# Substitutions in a nanobody against an AcrR family regulator

The target is an AcrR family transcriptional regulator from Leucobacter aridicollis.

Target sequence: MIIAGTIEFGLHGYAGAQTSAIAVRAGVSQPNVYANFASKRELFLACIGELPLVVEELAPGGQLEEQHALLLFQAVAAVREPALSPELGELLRELRSSLGAARFSDALSGAAAILLR

Starting nanobody sequence: QVQLVESGGGLVQAGGSLRLSCAASRRAFRLFHMAWFRQAPGKEREFVAKINWNGSSTTYGDSVKGRFTISRDKGKNTVYLQMDSLKPEDTAVYYCAAISFGRDTSRPEYYSYWGQGTQVTVSS

Co-folded model of the target and the binder:
């Protein structure tokens, strides 16, 4: 469910992603998604909340994979959403510190390039 | 393999105090919500306390409210459970658990990362 959410939110953003599409990708029913996550907000933040572990597993100088770079991009784009504030901003600042400014910037640039294809 | 390690359990007399610690092996867990659960023999795992990732919000189970205090050290990647006024019914294995930033729940089935547990025994 987190992997499916990571992909769908990365491709469509917070506002554009639909829990029905996440359910299809995960191979579960939409009611099953809501049984595990009370809202789209909770699912989005849960997907982003796994990024600290992903960053810690990176080799020195390693880059985020496309699905995680896309999710990070969409998280930054959603940071001003009232439903996600201020918690998302706090998490993103910590992720930037952990990843380092250069790799954070590279991930955002790479995600933008993917989305413009 | 072992990501959360509890310590500080032991035998204590009723009315006594004990402080449990949960050390997270990965720095990434400083960005996770953390909780304590406990399980007595023959019983279901019971929520004890939870603390959000930055320490700004805590929640307690009804049976421990006012006696137990959860805290975390923002720099040391460690979560604590201060247990005061202990009773024999507090006897259990205490588990530390972690859940991602976006999930705020007291339900144990949603926690993704668990320690091995530490035994607390309260004698009368």

All structures and binding effects described here are computed, not measured.

## Val for Ala28, Pro for Leu31

The first candidate puts valine in place of Ala28 and proline in place of Leu31, in the binder's CDR1 loop (numbering runs sequentially along each chain). Ala28 rests against target Pro52, Leu53 and Glu56, and Leu31 against target Pro52, Leu91 and Glu94.

This form is predicted to perform far worse than the running best, the starting design. No reliable placement emerges. Valine may crowd a tight site, or proline may distort the loop.

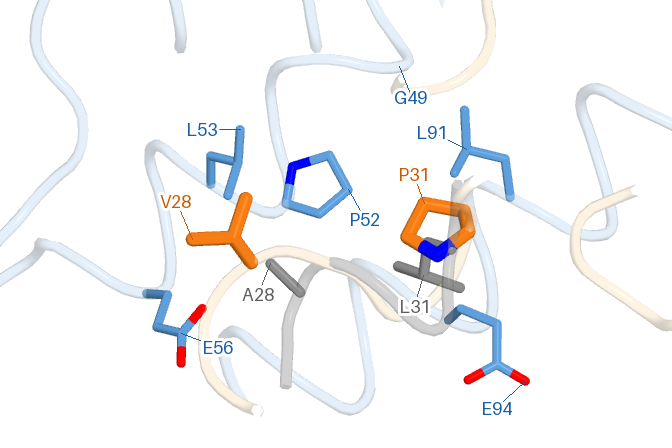
Val28 and Pro31 overlaid on the earlier pose near target Pro52, Leu53 and Leu91, with old side chains gray, new ones orange and target residues blue. Each close-up shows one of several predicted models, with close polar atoms joined by dashes; some don't hold up in repeat predictions, and the text doesn't count them.

## Leu for Ser100, Pro for Phe101

In CDR3, leucine goes in place of Ser100, which touches target Gly49, and proline in place of Phe101, which contacts target Leu45, Glu87 and Leu91.

The substitutions make the nanobody bind worse in the prediction. Leu100 meets target Glu50, which loses its hydrogen bond to binder Tyr113. Pro101 gains a backbone hydrogen bond to target Ala46 but leaves Leu45 and Glu87, probably burying less nonpolar surface.

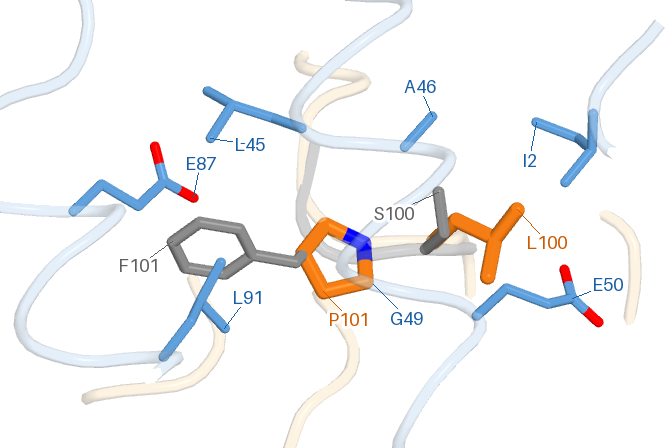
Leu100 and Pro101 with target Leu45, Ala46, Glu50 and Leu91.

## Thr for Arg30, Glu for Arg103

This candidate has threonine in place of Arg30 and glutamate in place of Arg103. The arginines form salt bridges with target Glu94 and Glu42, respectively.

Compared with the running best, the variant is expected to bind far more weakly. Its pose is uncertain, but removing positive charges and adding a negative one plausibly suits this acidic surface poorly.

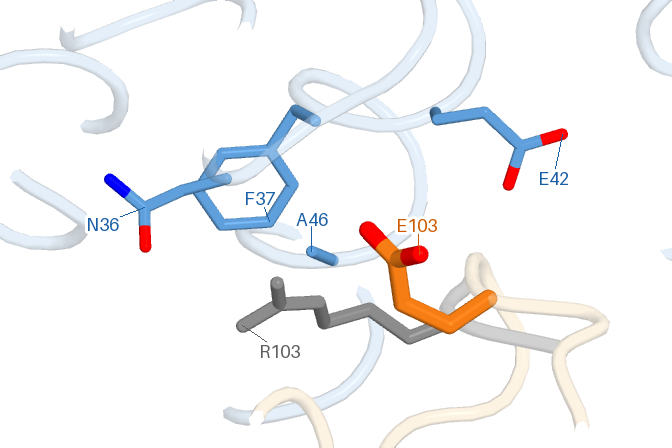
Glutamate in place of Arg103, near target Phe37 and Glu42.

## Ile for Phe32, Ser for Tyr110

Isoleucine comes in place of Phe32, which lies against target Leu53, and serine in place of Tyr110, which touches target Asn36 and hydrogen-bonds to the Ala35 backbone.

Predicted binding is severely impaired. The complex is too uncertain to show new contacts, though either smaller side chain may fall short of the surface its aromatic predecessor reaches.

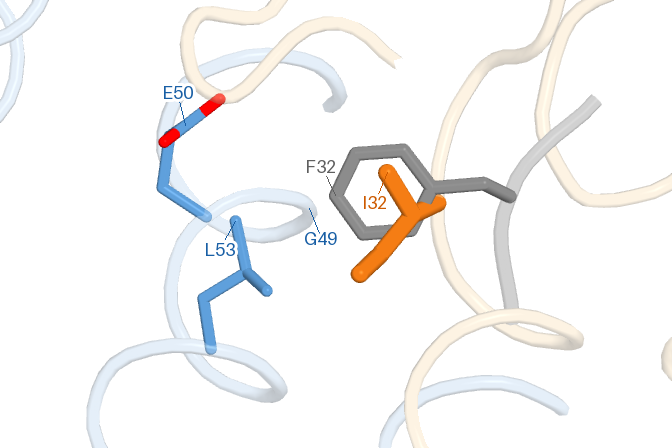
Isoleucine in place of Phe32, near target Gly49 and Leu53.

## Tyr for Arg27, Asp for Ser100

Next come tyrosine in place of Arg27, whose backbone hydrogen-bonds to target Glu56, and aspartate in place of Ser100, beside target Gly49.

The change greatly decreases computed affinity and leaves no dependable pose. Repulsion between Asp100 and target Glu50 is one possible cause, and losing the arginine's charge is another.

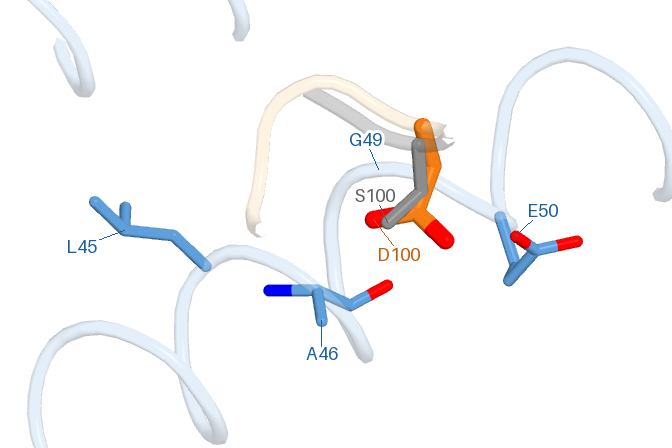
Aspartate in place of Ser100, overlaid on the earlier pose near target Gly49 and Glu50.

## Tyr for Phe29 and Arg103

Tyrosine goes in place of both Phe29 and Arg103. Phe29 touches target Leu53. Arg103 pairs with target Glu42, lies along Phe37 and Ala46, and hydrogen-bonds to the Asn36 backbone.

With these tyrosines in place, modelled binding falls. Tyr29 retains its contact, while Tyr103 keeps only the packing against target Phe37 and Ala46. This suggests that arginine's polar interactions matter.

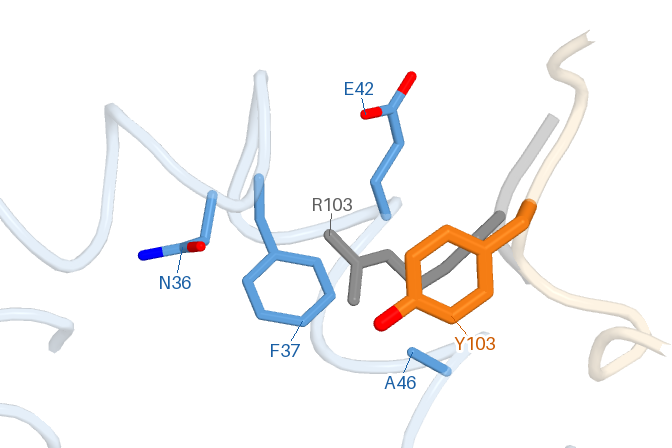
Tyrosine in place of Arg103, with target Phe37, Glu42 and Ala46.

## Leu for Ser100 and Tyr110

Here leucine stands in place of both Ser100, next to target Gly49, and Tyr110, which contacts target Ala35 and Asn36.

This form performs worse than the running best in the prediction. Leu110 finds no lasting partner, and binder Arg103 loses its salt bridge. Leu100 again presses on target Glu50, apparently displacing the hydrogen bond from binder Tyr113.

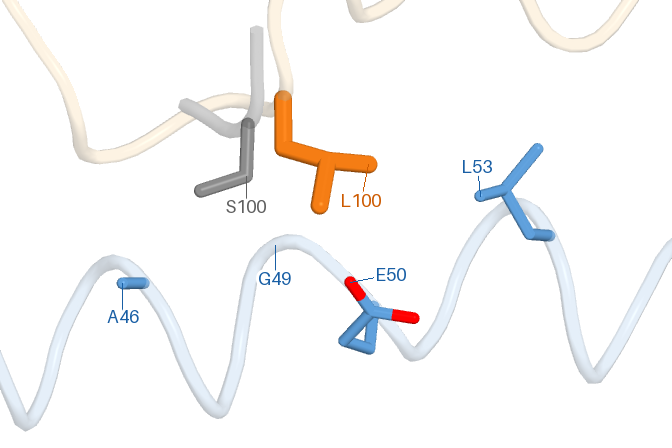
Leucine in place of Ser100, with target Gly49 and Glu50.

## Ser for Arg26, His for Arg103

The candidate carries serine in place of Arg26 and histidine in place of Arg103, the salt-bridge partners of target Glu57 and Glu42.

Together they are predicted to make the nanobody bind worse. Ser26 only grazes the target, and binder Arg27 and Ala28 lose their backbone hydrogen bonds to target Glu56. His103 still reaches target Asn36 and Phe37, but both salt bridges are gone, a likely cost.

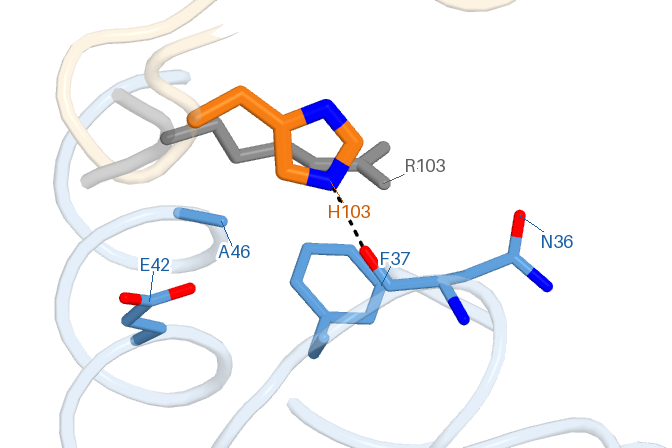
Histidine in place of Arg103, with target Asn36, Phe37 and Glu42.

## Lys for Arg27, Asp for Trp53

Lysine goes in place of Arg27, whose backbone bonds to target Glu56, and aspartate in place of Trp53, a CDR2 residue resting on target Glu90.

The variant is computed to bind far more weakly than the running best. Lys27 preserves the backbone bond. Asp53 looks the likelier cause, since it trades a broad ring for a negative charge close to target Glu90.

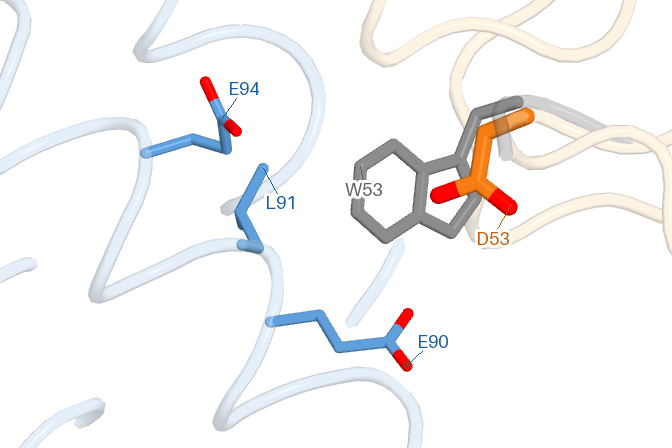
Aspartate in place of Trp53, with target Glu90, Leu91 and Glu94.

## Glu for Phe32, Tyr for Trp53

Now the binder has glutamate in place of Phe32 and tyrosine in place of Trp53. The original rings contact target Leu53 and Glu90, respectively.

Modelled binding is greatly impaired, with no trustworthy placement. A carboxylate is probably a poor partner for leucine, and tyrosine may cover less surface than tryptophan.

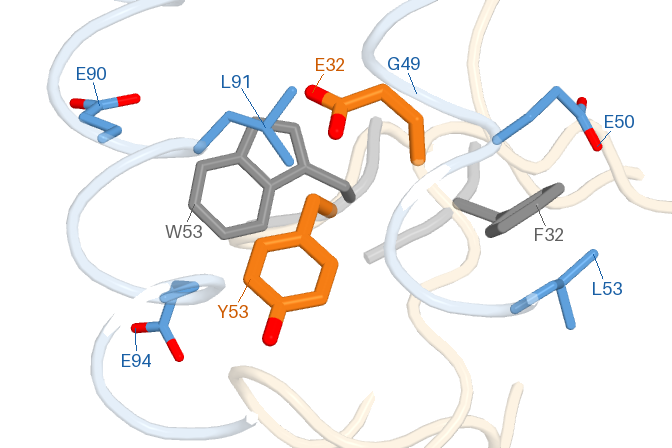
Glu32 and Tyr53 overlaid on the earlier pose near target Glu50, Leu53 and Glu90.

## Leu for Phe32, Glu for Asp104

Leucine comes in place of Phe32, against target Leu53, and glutamate in place of Asp104, which has no stable target contact.

The change decreases predicted affinity. Glu104 also lacks a partner, while Leu32 leaves target Leu53 and merely brushes Gly49. Being hydrophobic seems insufficient here without the ring's reach.

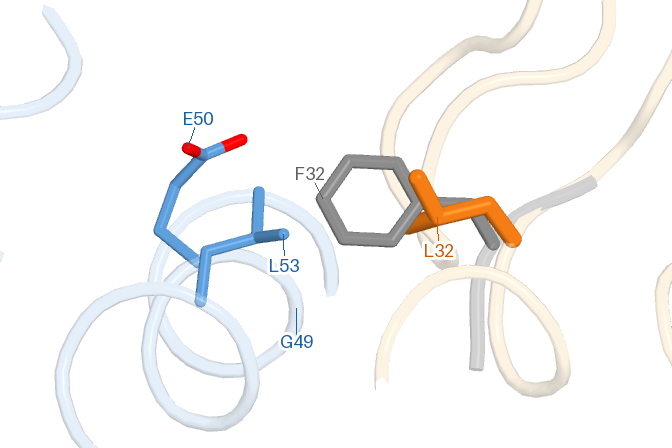
Leucine in place of Phe32, with target Gly49 and Leu53.

## Trp for Phe101 and Gly102

Tryptophan goes in place of both Phe101 and Gly102. Phe101 contacts target Leu45, Glu87 and Leu91, while Gly102 skims target Glu42, Leu45 and Ala46.

With both in place, predicted binding rises, and this candidate becomes the running best. Trp101 keeps the old contacts and adds target Ile48, Ser85 and Leu88. Trp102 settles against target Phe37, Glu42, Leu45 and Ala46. Binder Trp53 gains a hydrogen bond to target Glu87, although binder Arg103 lets go of target Asn36 and Phe37. The large rings probably bury more of the helices' nonpolar surface, but their separate contributions are unresolved.

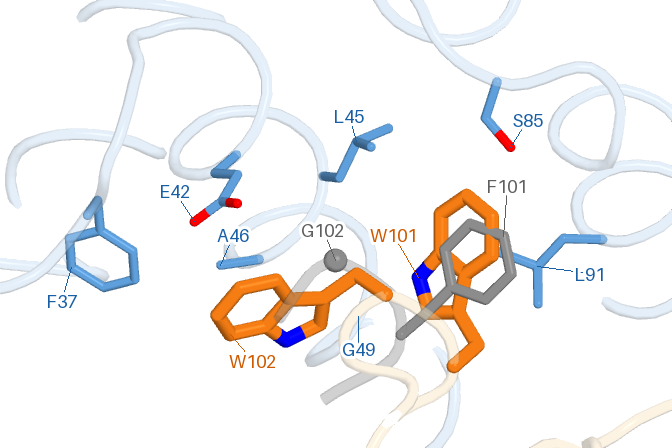
Trp101 and Trp102 with target Phe37, Leu45, Ser85 and Leu91.

## Gly for Leu31, Ala for Tyr113

With Trp101 and Trp102 carried forward, glycine goes in place of Leu31, which contacts target Pro52 and Glu94, and alanine in place of Tyr113, now only grazing target Leu53.

This form is expected to perform far worse than the running best. Gly31 makes scant contact and Ala113 none that lasts. The binder shifts, forming new salt bridges but lifting its Ala28 off target Pro52 and Leu53. A side chain at position 31 may anchor the loop.

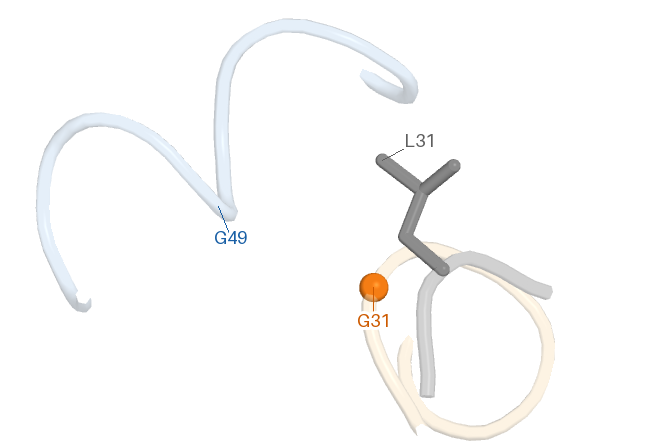
Glycine in place of Leu31 near target Gly49, with the old binder overlaid on the new pose.

## Leu for Phe32, Gly for Trp102

This candidate puts leucine in place of Phe32, beside target Leu53, and glycine in place of Trp102, which covers target Phe37, Glu42, Leu45 and Ala46.

The pair makes modelled binding far worse. Both new residues hardly reach the target, and binder Trp53 loses its hydrogen bond to target Glu87. Lost aromatic packing at both sites is the likely explanation.

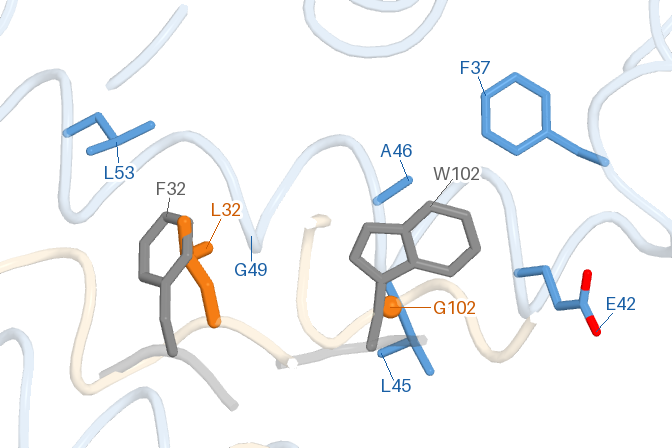
Leu32 and Gly102 with target Phe37, Leu45 and Leu53.

## Tyr for Arg26, Val for Ala28

Tyrosine stands in place of Arg26, now salt-bridged to target Glu56 and Glu57, and valine in place of Ala28, tucked against target Pro52, Leu53 and Glu56.

Relative to the running best, the variant is predicted to bind far more weakly. In a shifted pose, Tyr26 hydrogen-bonds to target Glu56 and Val28 has no steady contact. Both Val28 candidates fare poorly, hinting at limited room, though neither isolates that substitution.

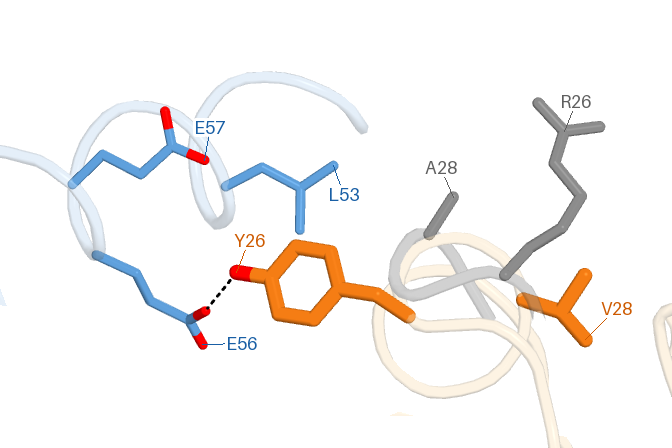
Tyr26 and Val28 near target Leu53, Glu56 and Glu57, with the old binder overlaid on the new pose.

## Met for Ala28, Asn for Arg30

Methionine goes in place of Ala28, which sits on target Pro52, Leu53 and Glu56, and asparagine in place of Arg30, the partner of target Glu94.

Computed binding is sharply impaired, and the pose is unresolved. Methionine may be too bulky, and neutral asparagine cannot make the salt bridge.

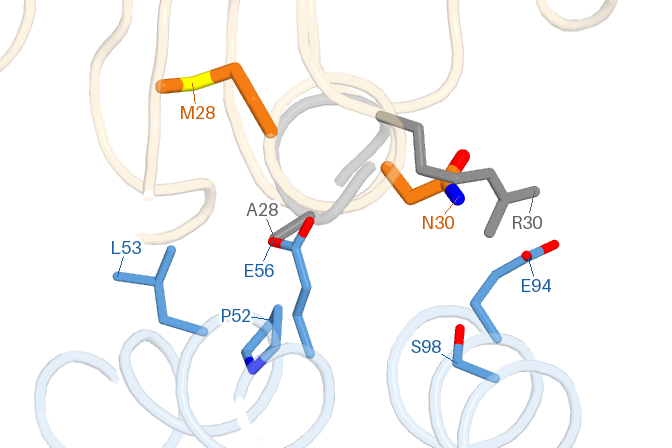
Met28 and Asn30 overlaid on the earlier pose near target Pro52, Glu56 and Glu94.

## His for Trp53, Tyr for Trp102

Next are histidine in place of Trp53, which contacts target Glu87, Glu90 and Leu91, and tyrosine in place of Trp102, on the patch around target Phe37 and Leu45.

The change greatly decreases expected affinity. No credible pose is available to explain why, but smaller rings may not substitute for tryptophan at one or both sites.

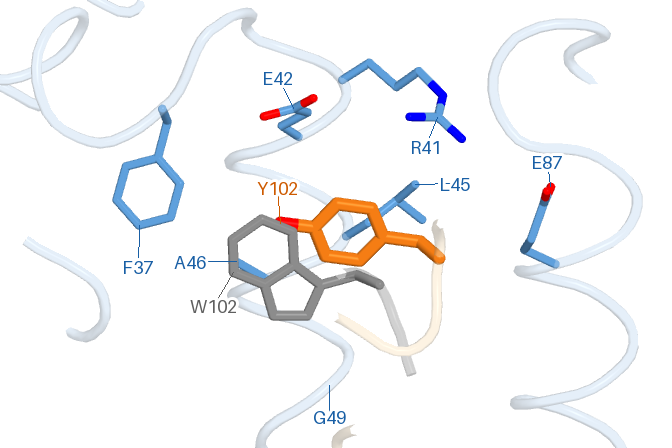
Tyrosine in place of Trp102, near target Phe37, Glu42 and Leu45.

## Phe for Leu31, Thr for Ser106

Phenylalanine goes in place of Leu31, which touches target Pro52 and Glu94, and threonine in place of Ser106, which has no persistent target contact.

With these in place, predicted binding rises, and both are kept. Phe31 retains leucine's contacts and adds target Leu91 and Leu95, while binder Trp53 trades packing against target Glu87 for Glu94. Thr106 still has no partner, so the ring's hydrophobic reach is a plausible reason, though it is not tested alone.

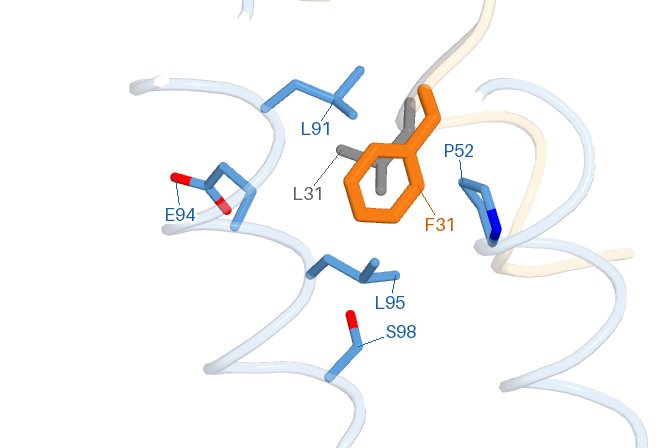
Phenylalanine in place of Leu31, with target Pro52, Leu91, Glu94 and Leu95.

## What this target wants from a binder

The best design overall carries Phe31, Trp101, Trp102 and Thr106. Its interface is confidently modelled, and it is predicted to bind far better than the start.

Final sequence: QVQLVESGGGLVQAGGSLRLSCAASRRAFRFFHMAWFRQAPGKEREFVAKINWNGSSTTYGDSVKGRFTISRDKGKNTVYLQMDSLKPEDTAVYYCAAISWWRDTTRPEYYSYWGQGTQVTVSS

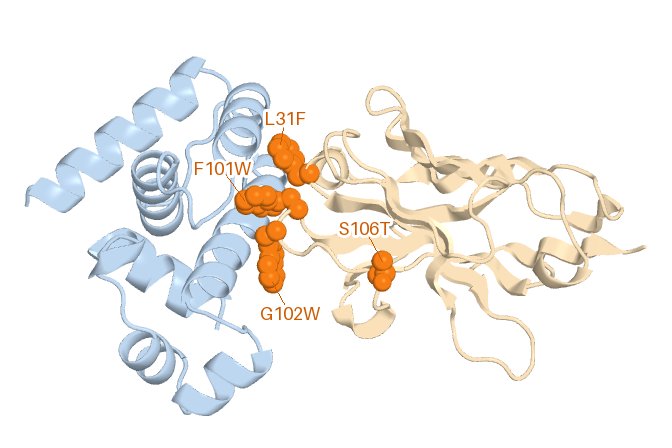
The final complex, with the target pale blue, the binder pale orange and side chains that differ from the start as orange spheres.

The predictions favor large aromatic side chains on the target's helices: binder Trp101 and Trp102 around target Leu45, Phe31 between target Pro52 and Leu95, Phe32 on target Leu53, and Trp53 by target Glu90 and Leu91. Around this core they favor arginines at binder positions 26, 30 and 103, paired with target glutamates, and a small alanine at 28.

Because the substitutions come in pairs, the warnings for single positions are inferences. The predictions disfavor acidic residues facing the target's glutamates, loss of those arginines, smaller replacements for the core rings, extra bulk at binder positions 28 and 100, and proline at 31 or 101.